# Recognizing helix and strand: a nanobody against the antitoxin RelB

The site on the bacterial addiction module antitoxin RelB poses a mixed chemical problem. Its helices set hydrophobic side chains among acidic and basic ones, while a neighboring strand exposes backbone groups. A binder must cover the nonpolar surface without stranding polar atoms away from water.

Target sequence: MAVTFTVRYHSKVVADDIPALSPTWKERVRGAVESKLTLTPENYGKPLRQSLHGYRKLRVGDYRVVFRIERETVYVLAILHRSVVYKKAEERVKGKTF

Starting nanobody (VHH): QVQLQESGGGLVQAGGSLRLSCTASGRTFSFLTMGWFRQAPGKEREFVATVGWTGIITDYADSVKGRFTISRDNAKNTVYLQMNSLKPEDTAVYYCAATYALNVRNREDFDYWGQGTQVTVSS

Co-folded model of the target and the binder:
């Protein structure tokens, strides 16, 4: 089965998270998302609970990619350092702008 | 905001080759899916090719498979379309396009567009 997932980003991932990544972290996050979340995203990431129920957290070094899967689309909510990701992801879920 | 500028269009004989380039300015090129679309007179703009962020994931319209190759150079913020074995039916304005989404091929999925470069293939 060669199902390929579309990946889409929350507006703050585009506006804030990606521009804030160093060149090295851009490369690592890009590689991880492209290789892991486009083919079998359900095999990756730790399920999250409570206010982030339905989302998963993929570890990329010190960063976390918070995403959910809906049909054949992966929605990325946040790409943030582990120290702030939970708090900011919760804020974004309340706003829900994809 | 991302601005895209195409170059490399021109007149070429059937069977010939042409290489289009598209340079992106502004934000983070390396997180953009880059694509090429084309529009012949009187026709709708149609998908030609896309390339994902790392250059590994590519997609092509059936009409160009085996003849066109899309590639990218993230260090130069540039995407290329190598067009070989050109046919008169490849005549069109070619548009560079970009989006943050991955694995998309519809015109509506692309947020940023260049102004287009004319490719004319004579018999």
């Amino acid at each position: 089965m060669a199902v390929t997932f579309t990946v889409r980003y929350h507006s703050k991932v585009v506006a804030d998270d990606i521009p804030a990544l160093s060149p090295t972290w851009k490369e690592r996050v890009r590689g991880a998302v492209e290789s892991k979340l486009t083919l079998t995203p359900e095999n990756y990431g730790k399920p999250l609970r409570q206010s982030l129920h339905g989302y998963r957290k993929l570890r990329v070094g010190d960063y976390r990619v918070v995403f959910r899967i809906e049909r054949e689309t992966v929605y990325v909510l946040a790409i943030l350092h582990r120290s702030v990701v939970y708090k900011k992801a919760e804020e974004r879920v309340k706003g829900k702008t994809f | 905001q991302v601005q895209l500028q195409e170059s490399g269009g021109g007149l070429v004989q059937a069977g010939g080759s042409l290489r289009l380039s598209c340079t992106a300015s502004g934000r983070t090129f390396s997180f953009l899916t880059m694509g090429w679309f084309r529009q012949a007179p009187g026709k709708e703009r149609e998908f030609v090719a896309t390339v994902g962020w790392t250059g590994i994931i590519t997609d092509y319209a059936d009409s160009v498979k085996g003849r066109f190759t899309i590639s990218r150079d993230n260090a130069k913020n540039t995407v290329y379309l190598q067009m070989n074995s050109l046919k008169p039916e490849d005549t069109a304005v070619y548009y560079c396009a970009a989006t943050y989404a991955l694995n998309v091929r519809n015109r509506e999925d692309f947020d940023y567009w260049g102004q287009g470069t004319q490719v004319t293939v004579s018999s």

Residues are numbered sequentially along each chain, not by an antibody scheme. All structures here are computed, and each change in binding is a model's judgment of the interface, not a measurement. Every step alters the parent, meaning the best design so far, and is compared with it.

## CDR1 and the helical face

Step 1 makes the substitution T28I in the binder's CDR1, where threonine rests against target I18. Predicted binding is essentially unchanged, and the parent stays. Isoleucine touches both I18 and P19 of the target, but the extra nonpolar contact seems to be worth little.

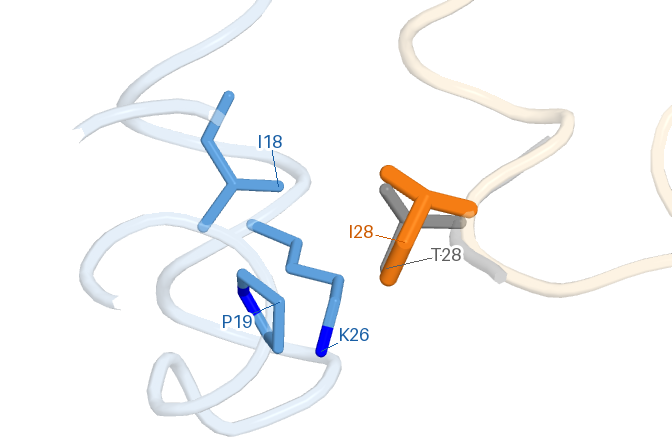
T28I near target I18, P19 and K26, with the old side chain gray, the new one orange and target residues blue. The close-ups each come from a single predicted structure, whose polar contacts are dashed; the discussion ignores those that don't recur across predictions.

Step 2 replaces the same threonine, still lying on target I18, through T28D. The modelled interface improves, and this variant becomes the parent. Aspartate keeps the I18 contact and forms a salt bridge with target K26. Charge pairing probably supplies what hydrophobic bulk did not.

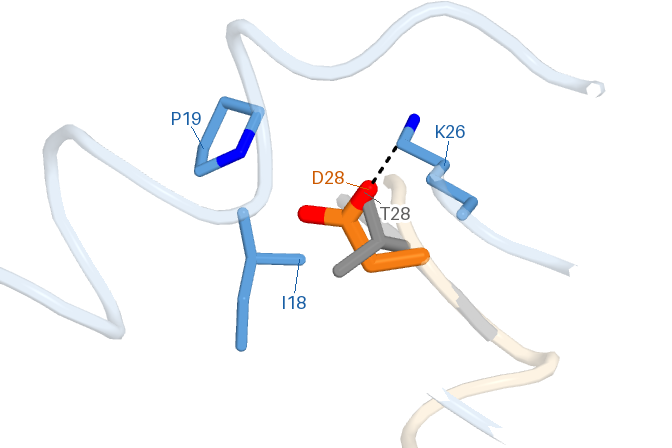
T28D with target I18, P19 and K26.

Step 3 tests F31V at a CDR1 phenylalanine that nestles among target I18, K26 and R30. The variant is predicted to bind worse and is dropped. Valine reaches I18 and K26 but not R30, and binder D28 loses touch with I18. The small side chain likely underfills the space between them.

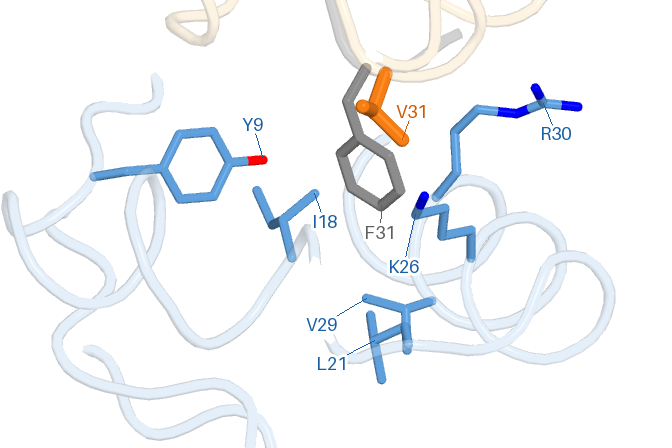
F31V amid target I18, K26, V29 and R30.

## The strand edge and the CDR1 rim

Step 4 introduces L102T in CDR3. The leucine pairs its backbone with target V7 and lies against V7 and E34. The predicted effect is strongly negative. Threonine preserves the pairing and adds a hydrogen bond to V7's backbone, but contact with E34 disappears, as does the bond from binder N103 to target T6. A new polar bond apparently cannot replace leucine's nonpolar reach.

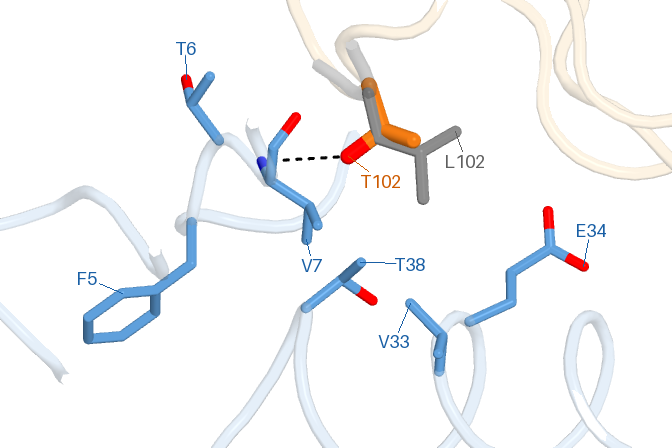
L102T beside target T6, V7 and E34.

Step 5 combines R27Y and S30K in CDR1. The arginine touches target P19, and the serine contacts and hydrogen-bonds to target R30. The modelled interface deteriorates sharply. Tyrosine still meets P19, but lysine only grazes target E27 and R30, and binder W53 and T54 lose some of their hold on target E34. Repulsion between lysine and R30 is plausible, although the substitutions cannot be judged separately.

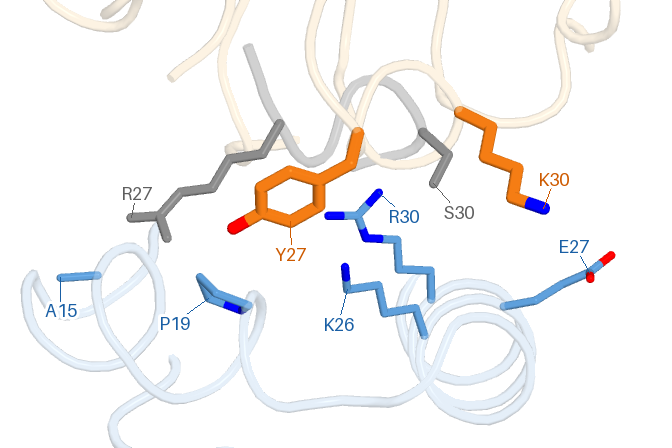
R27Y and S30K with target P19, E27 and R30.

Step 6 changes only the arginine that touches target P19, with R27K. Predicted binding holds about level, so the parent is retained. Lysine makes no lasting contact with the target, suggesting that this P19 contact is dispensable.

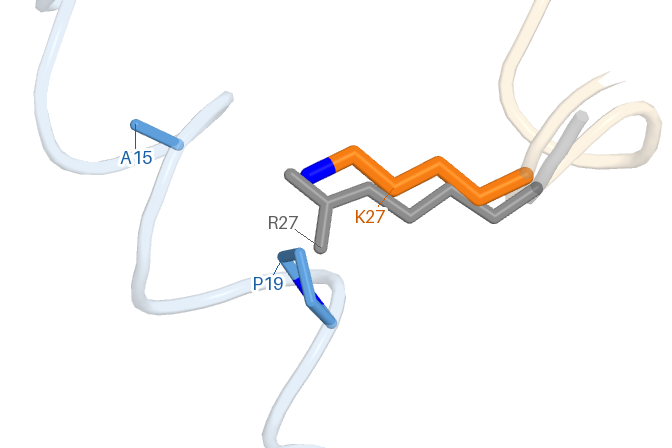
R27K near target A15 and P19.

## The loops around target R30 and E34

Step 7 applies T54S in CDR2, where threonine both touches and hydrogen-bonds to target E34. The substitution is predicted to boost binding and is carried forward. Serine keeps the hydrogen bond but gives up the packing, and binder S30 stops resting on target R30. These contacts do not explain the gain, though an unbranched side chain may position its hydroxyl more freely.

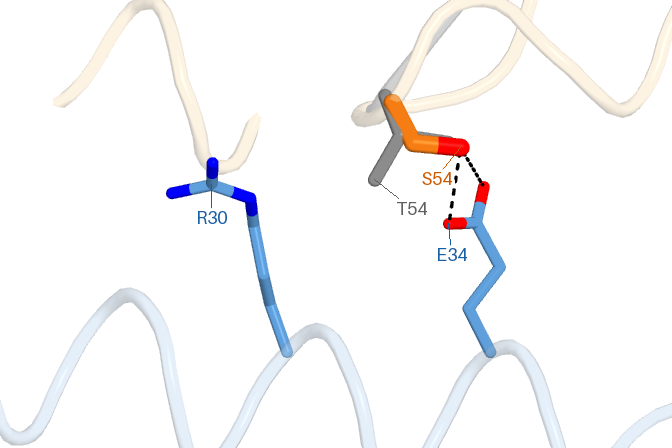
T54S with target R30 and E34.

Step 8 tries F31K, replacing a ring that in this parent contacts target Y9, I18, K26 and R30. Predicted binding is greatly reduced, and the model finds no reliable arrangement of the complex. A positive charge probably suits neither the hydrophobic residues nor the basic ones around this position.

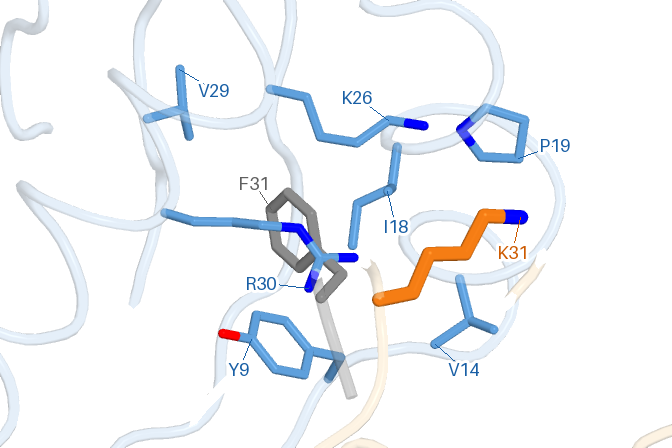
F31K among target Y9, I18, K26 and R30.

Step 9 pairs S54D with L102R. The serine hydrogen-bonds to target E34, while the leucine lies on target V7 and pairs with its backbone. This variant is predicted to bind far worse, again without a dependable binding geometry. Aspartate could repel E34, and arginine could disturb the nonpolar contact at V7. Either or both may be responsible.

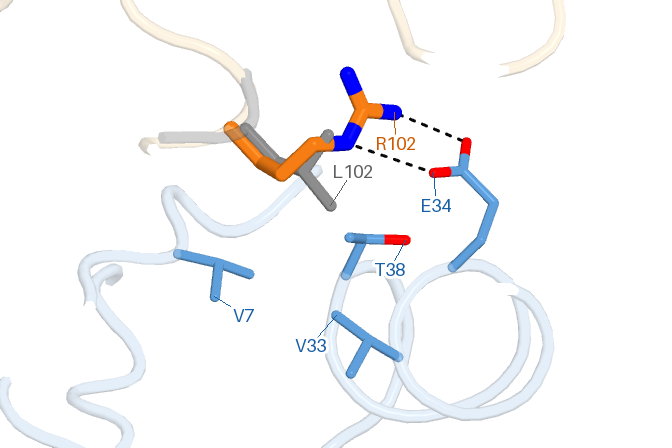
L102R with target V7, V33, E34 and T38.

Step 10 makes W53V in CDR2 and N106L in CDR3. The tryptophan spans target Y9, R30, V33 and E34 and bonds to E34 through its backbone, whereas the asparagine has no stable target contact. The predicted effect is positive, and both substitutions enter the parent.

Valine retains R30, E34 and the backbone bond while releasing Y9 and V33. Leucine, too, stays clear of the target, and binder S30 settles back onto target R30. The large ring is evidently not required, but the contacts give no clear cause for the gain, and neither substitution can be credited alone.

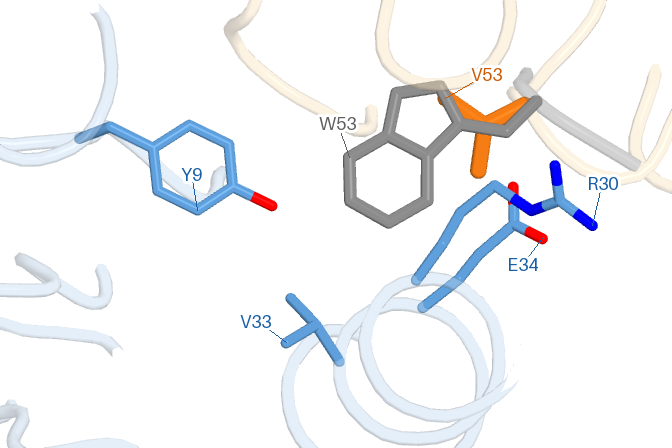
W53V against target Y9, R30, V33 and E34.

## Charged and polar side chains across the site

Step 11 reverses a charge with D28K, at the aspartate that touches target I18 and pairs with K26. This is predicted to diminish binding severely. Lysine instead touches target P19 and hydrogen-bonds to the backbone of V14. The salt bridge is gone, and binder Y100 loses I18. Together with the isoleucine and aspartate results, this suggests that position 28 responds chiefly to the charge of K26.

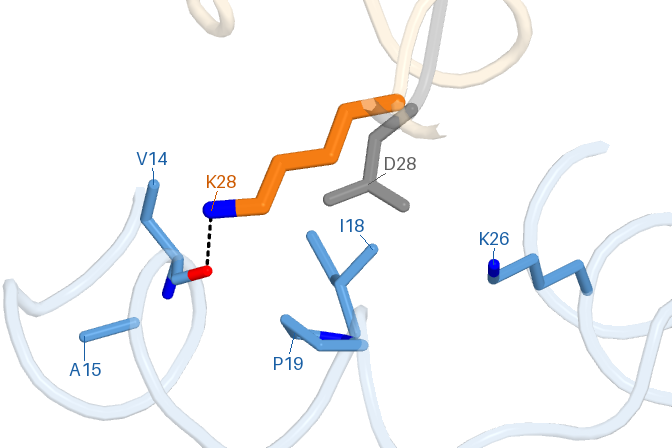
D28K with target V14, I18, P19 and K26.

Step 12 joins V53R to N103G. The valine lies against target R30 and E34. The CDR3 asparagine hydrogen-bonds to the backbone of target F5, bonds to T6 through its own backbone and touches T38. Predicted binding is much reduced. Arginine keeps the backbone bond to E34 but packs only against R30, a like charge, while glycine retains just the T6 bond. Both repulsion and lost anchoring could contribute.

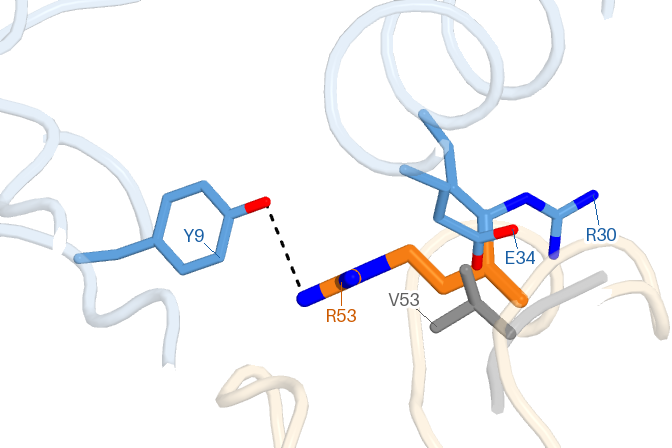
V53R near target Y9, R30 and E34.

Step 13 tests G52S with N103Y. The CDR2 glycine scarcely meets target E34, and the asparagine engages target F5, T6 and T38. The modelled interface deteriorates, so the parent stands. Serine gains a hydrogen bond to E34, but binder V53 and I57 each give up an interaction with that glutamate. Tyrosine touches target T4 and T38 and keeps the T6 bond, while losing the bond to F5. The new contacts may simply displace better ones.

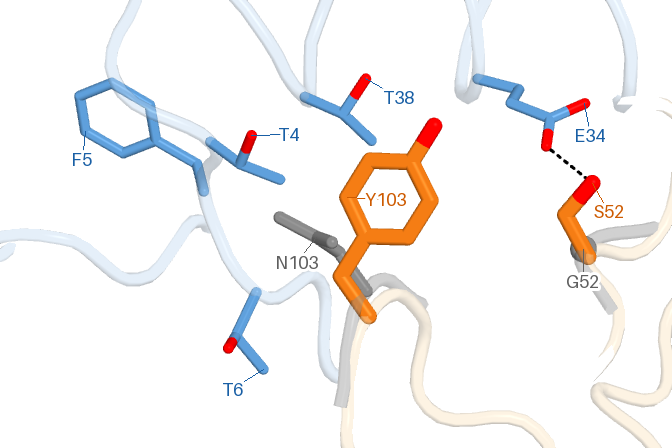
N103Y and G52S with target T4, F5, T6, E34 and T38.

Step 14 removes a side chain with S30G, where serine leans on target R30. The predicted effect is neutral, and glycine is not adopted. It only brushes R30, which implies that the serine contributes little in this parent.

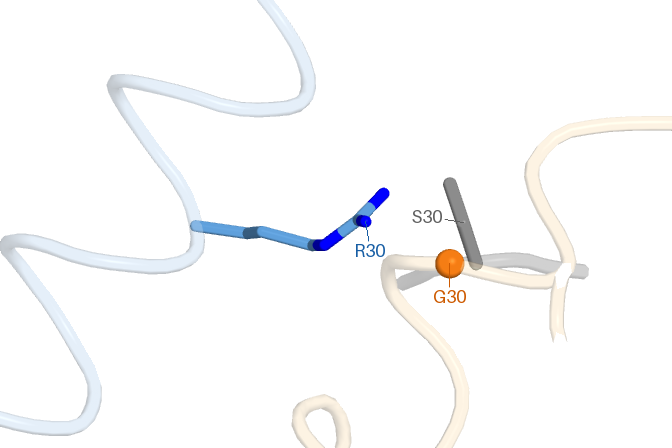
S30G beside target R30.

Step 15 places D109F in CDR3, where aspartate forms a salt bridge with target R8. The variant is predicted to bind worse and is set aside. Phenylalanine hardly reaches R8. Although binder S30 gains a backbone hydrogen bond to target R30, this apparently does not repay the lost charge pair.

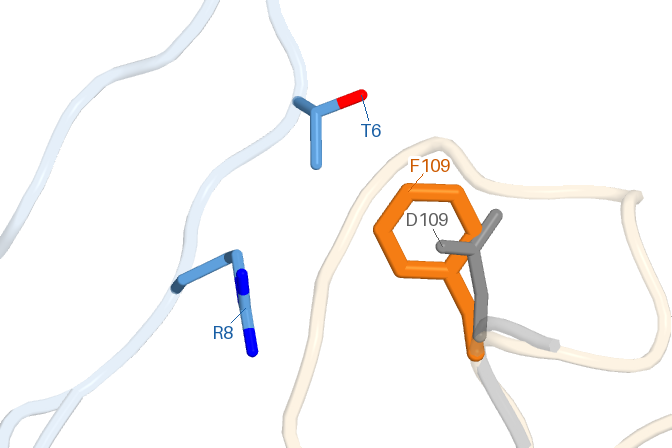
D109F near target T6 and R8.

## CDR1 and CDR2 along the helix

Step 16 examines F31P, with the phenylalanine now set among target I18, K26, V29 and R30. The predicted effect is heavily negative. Proline touches I18 and R30 and makes a backbone hydrogen bond to R30, but misses K26 and V29. Binder D28, S30 and Y100 also lose contacts. Like valine and lysine, proline presumably cannot replace the broad aromatic surface, and its rigidity may also distort the loop.

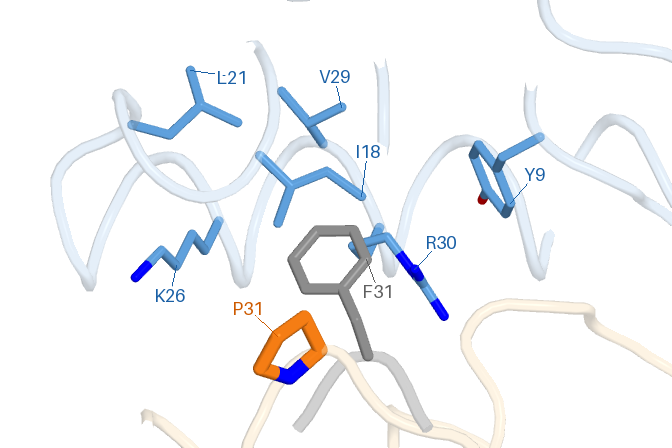
F31P amid target I18, K26, V29 and R30.

Step 17 combines S30Q in CDR1 with I57K in CDR2. The serine rests on target R30 and the isoleucine on target E34. Predicted binding is improved, and both substitutions are kept. Glutamine extends along target K26 and R30 and hydrogen-bonds to R30, while lysine hydrogen-bonds to target T38. Binder V53 and S54 lose their backbone bonds to E34, and L102 no longer touches it. Longer polar side chains may reach their partners more easily, but their separate contributions are unresolved.

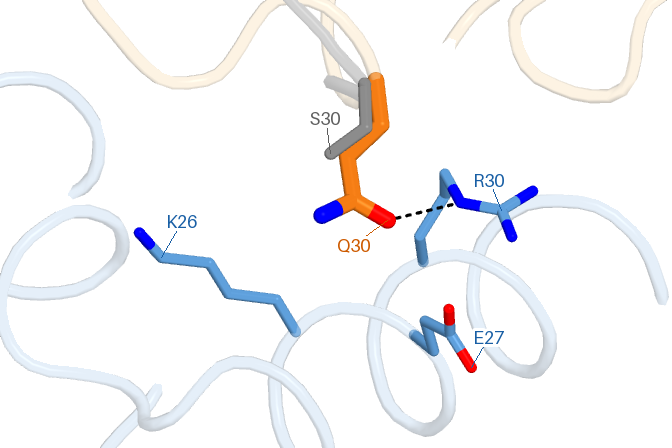
S30Q with target K26, E27 and R30.

## The assembled interface

This last parent is the best design overall, carrying T28D, S30Q, W53V, T54S, I57K and N106L. It is predicted to bind far better than the starting nanobody, and its interface is modelled with confidence.

Final sequence: QVQLQESGGGLVQAGGSLRLSCTASGRDFQFLTMGWFRQAPGKEREFVATVGVSGIKTDYADSVKGRFTISRDNAKNTVYLQMNSLKPEDTAVYYCAATYALNVRLREDFDYWGQGTQVTVSS

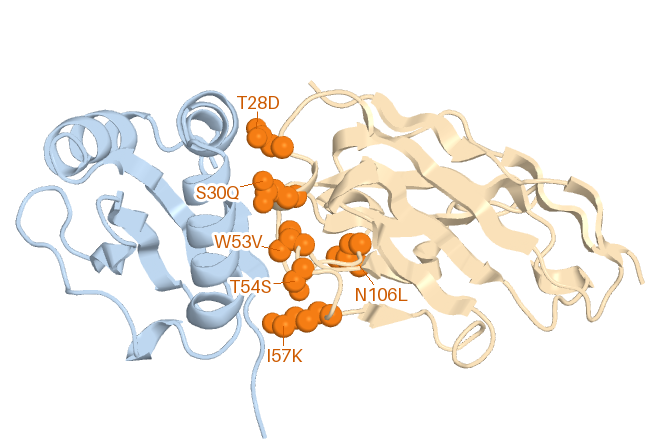
The final complex, with the target pale blue, the binder pale orange and side chains that differ from the start shown as orange spheres.

## What RelB asks of a binder

The predictions favor nonpolar anchors bordered by matched charges. Binder F31 supplies an aromatic ring among target I18, K26, V29 and R30, and L102 supplies a hydrophobic side chain and backbone pairing at target V7. Acidic residues at binder positions 28 and 109 complement target K26 and R8, and a small hydroxyl side chain at 54 suits target E34.

Evidence from paired substitutions is less certain. It supports compact valine at binder position 53, glutamine at 30 and lysine at 57, and keeping N103 against the backbone of target F5. Binder Y100 covers target Y9, V14 and I18, but is never varied.

The predictions disfavor shrinking or charging F31, replacing L102 with a polar residue, and removing either salt bridge. They also argue against positive charge facing target K26 and, more tentatively, target R30. An added contact is no guarantee of better predicted binding, especially when it costs an existing anchor.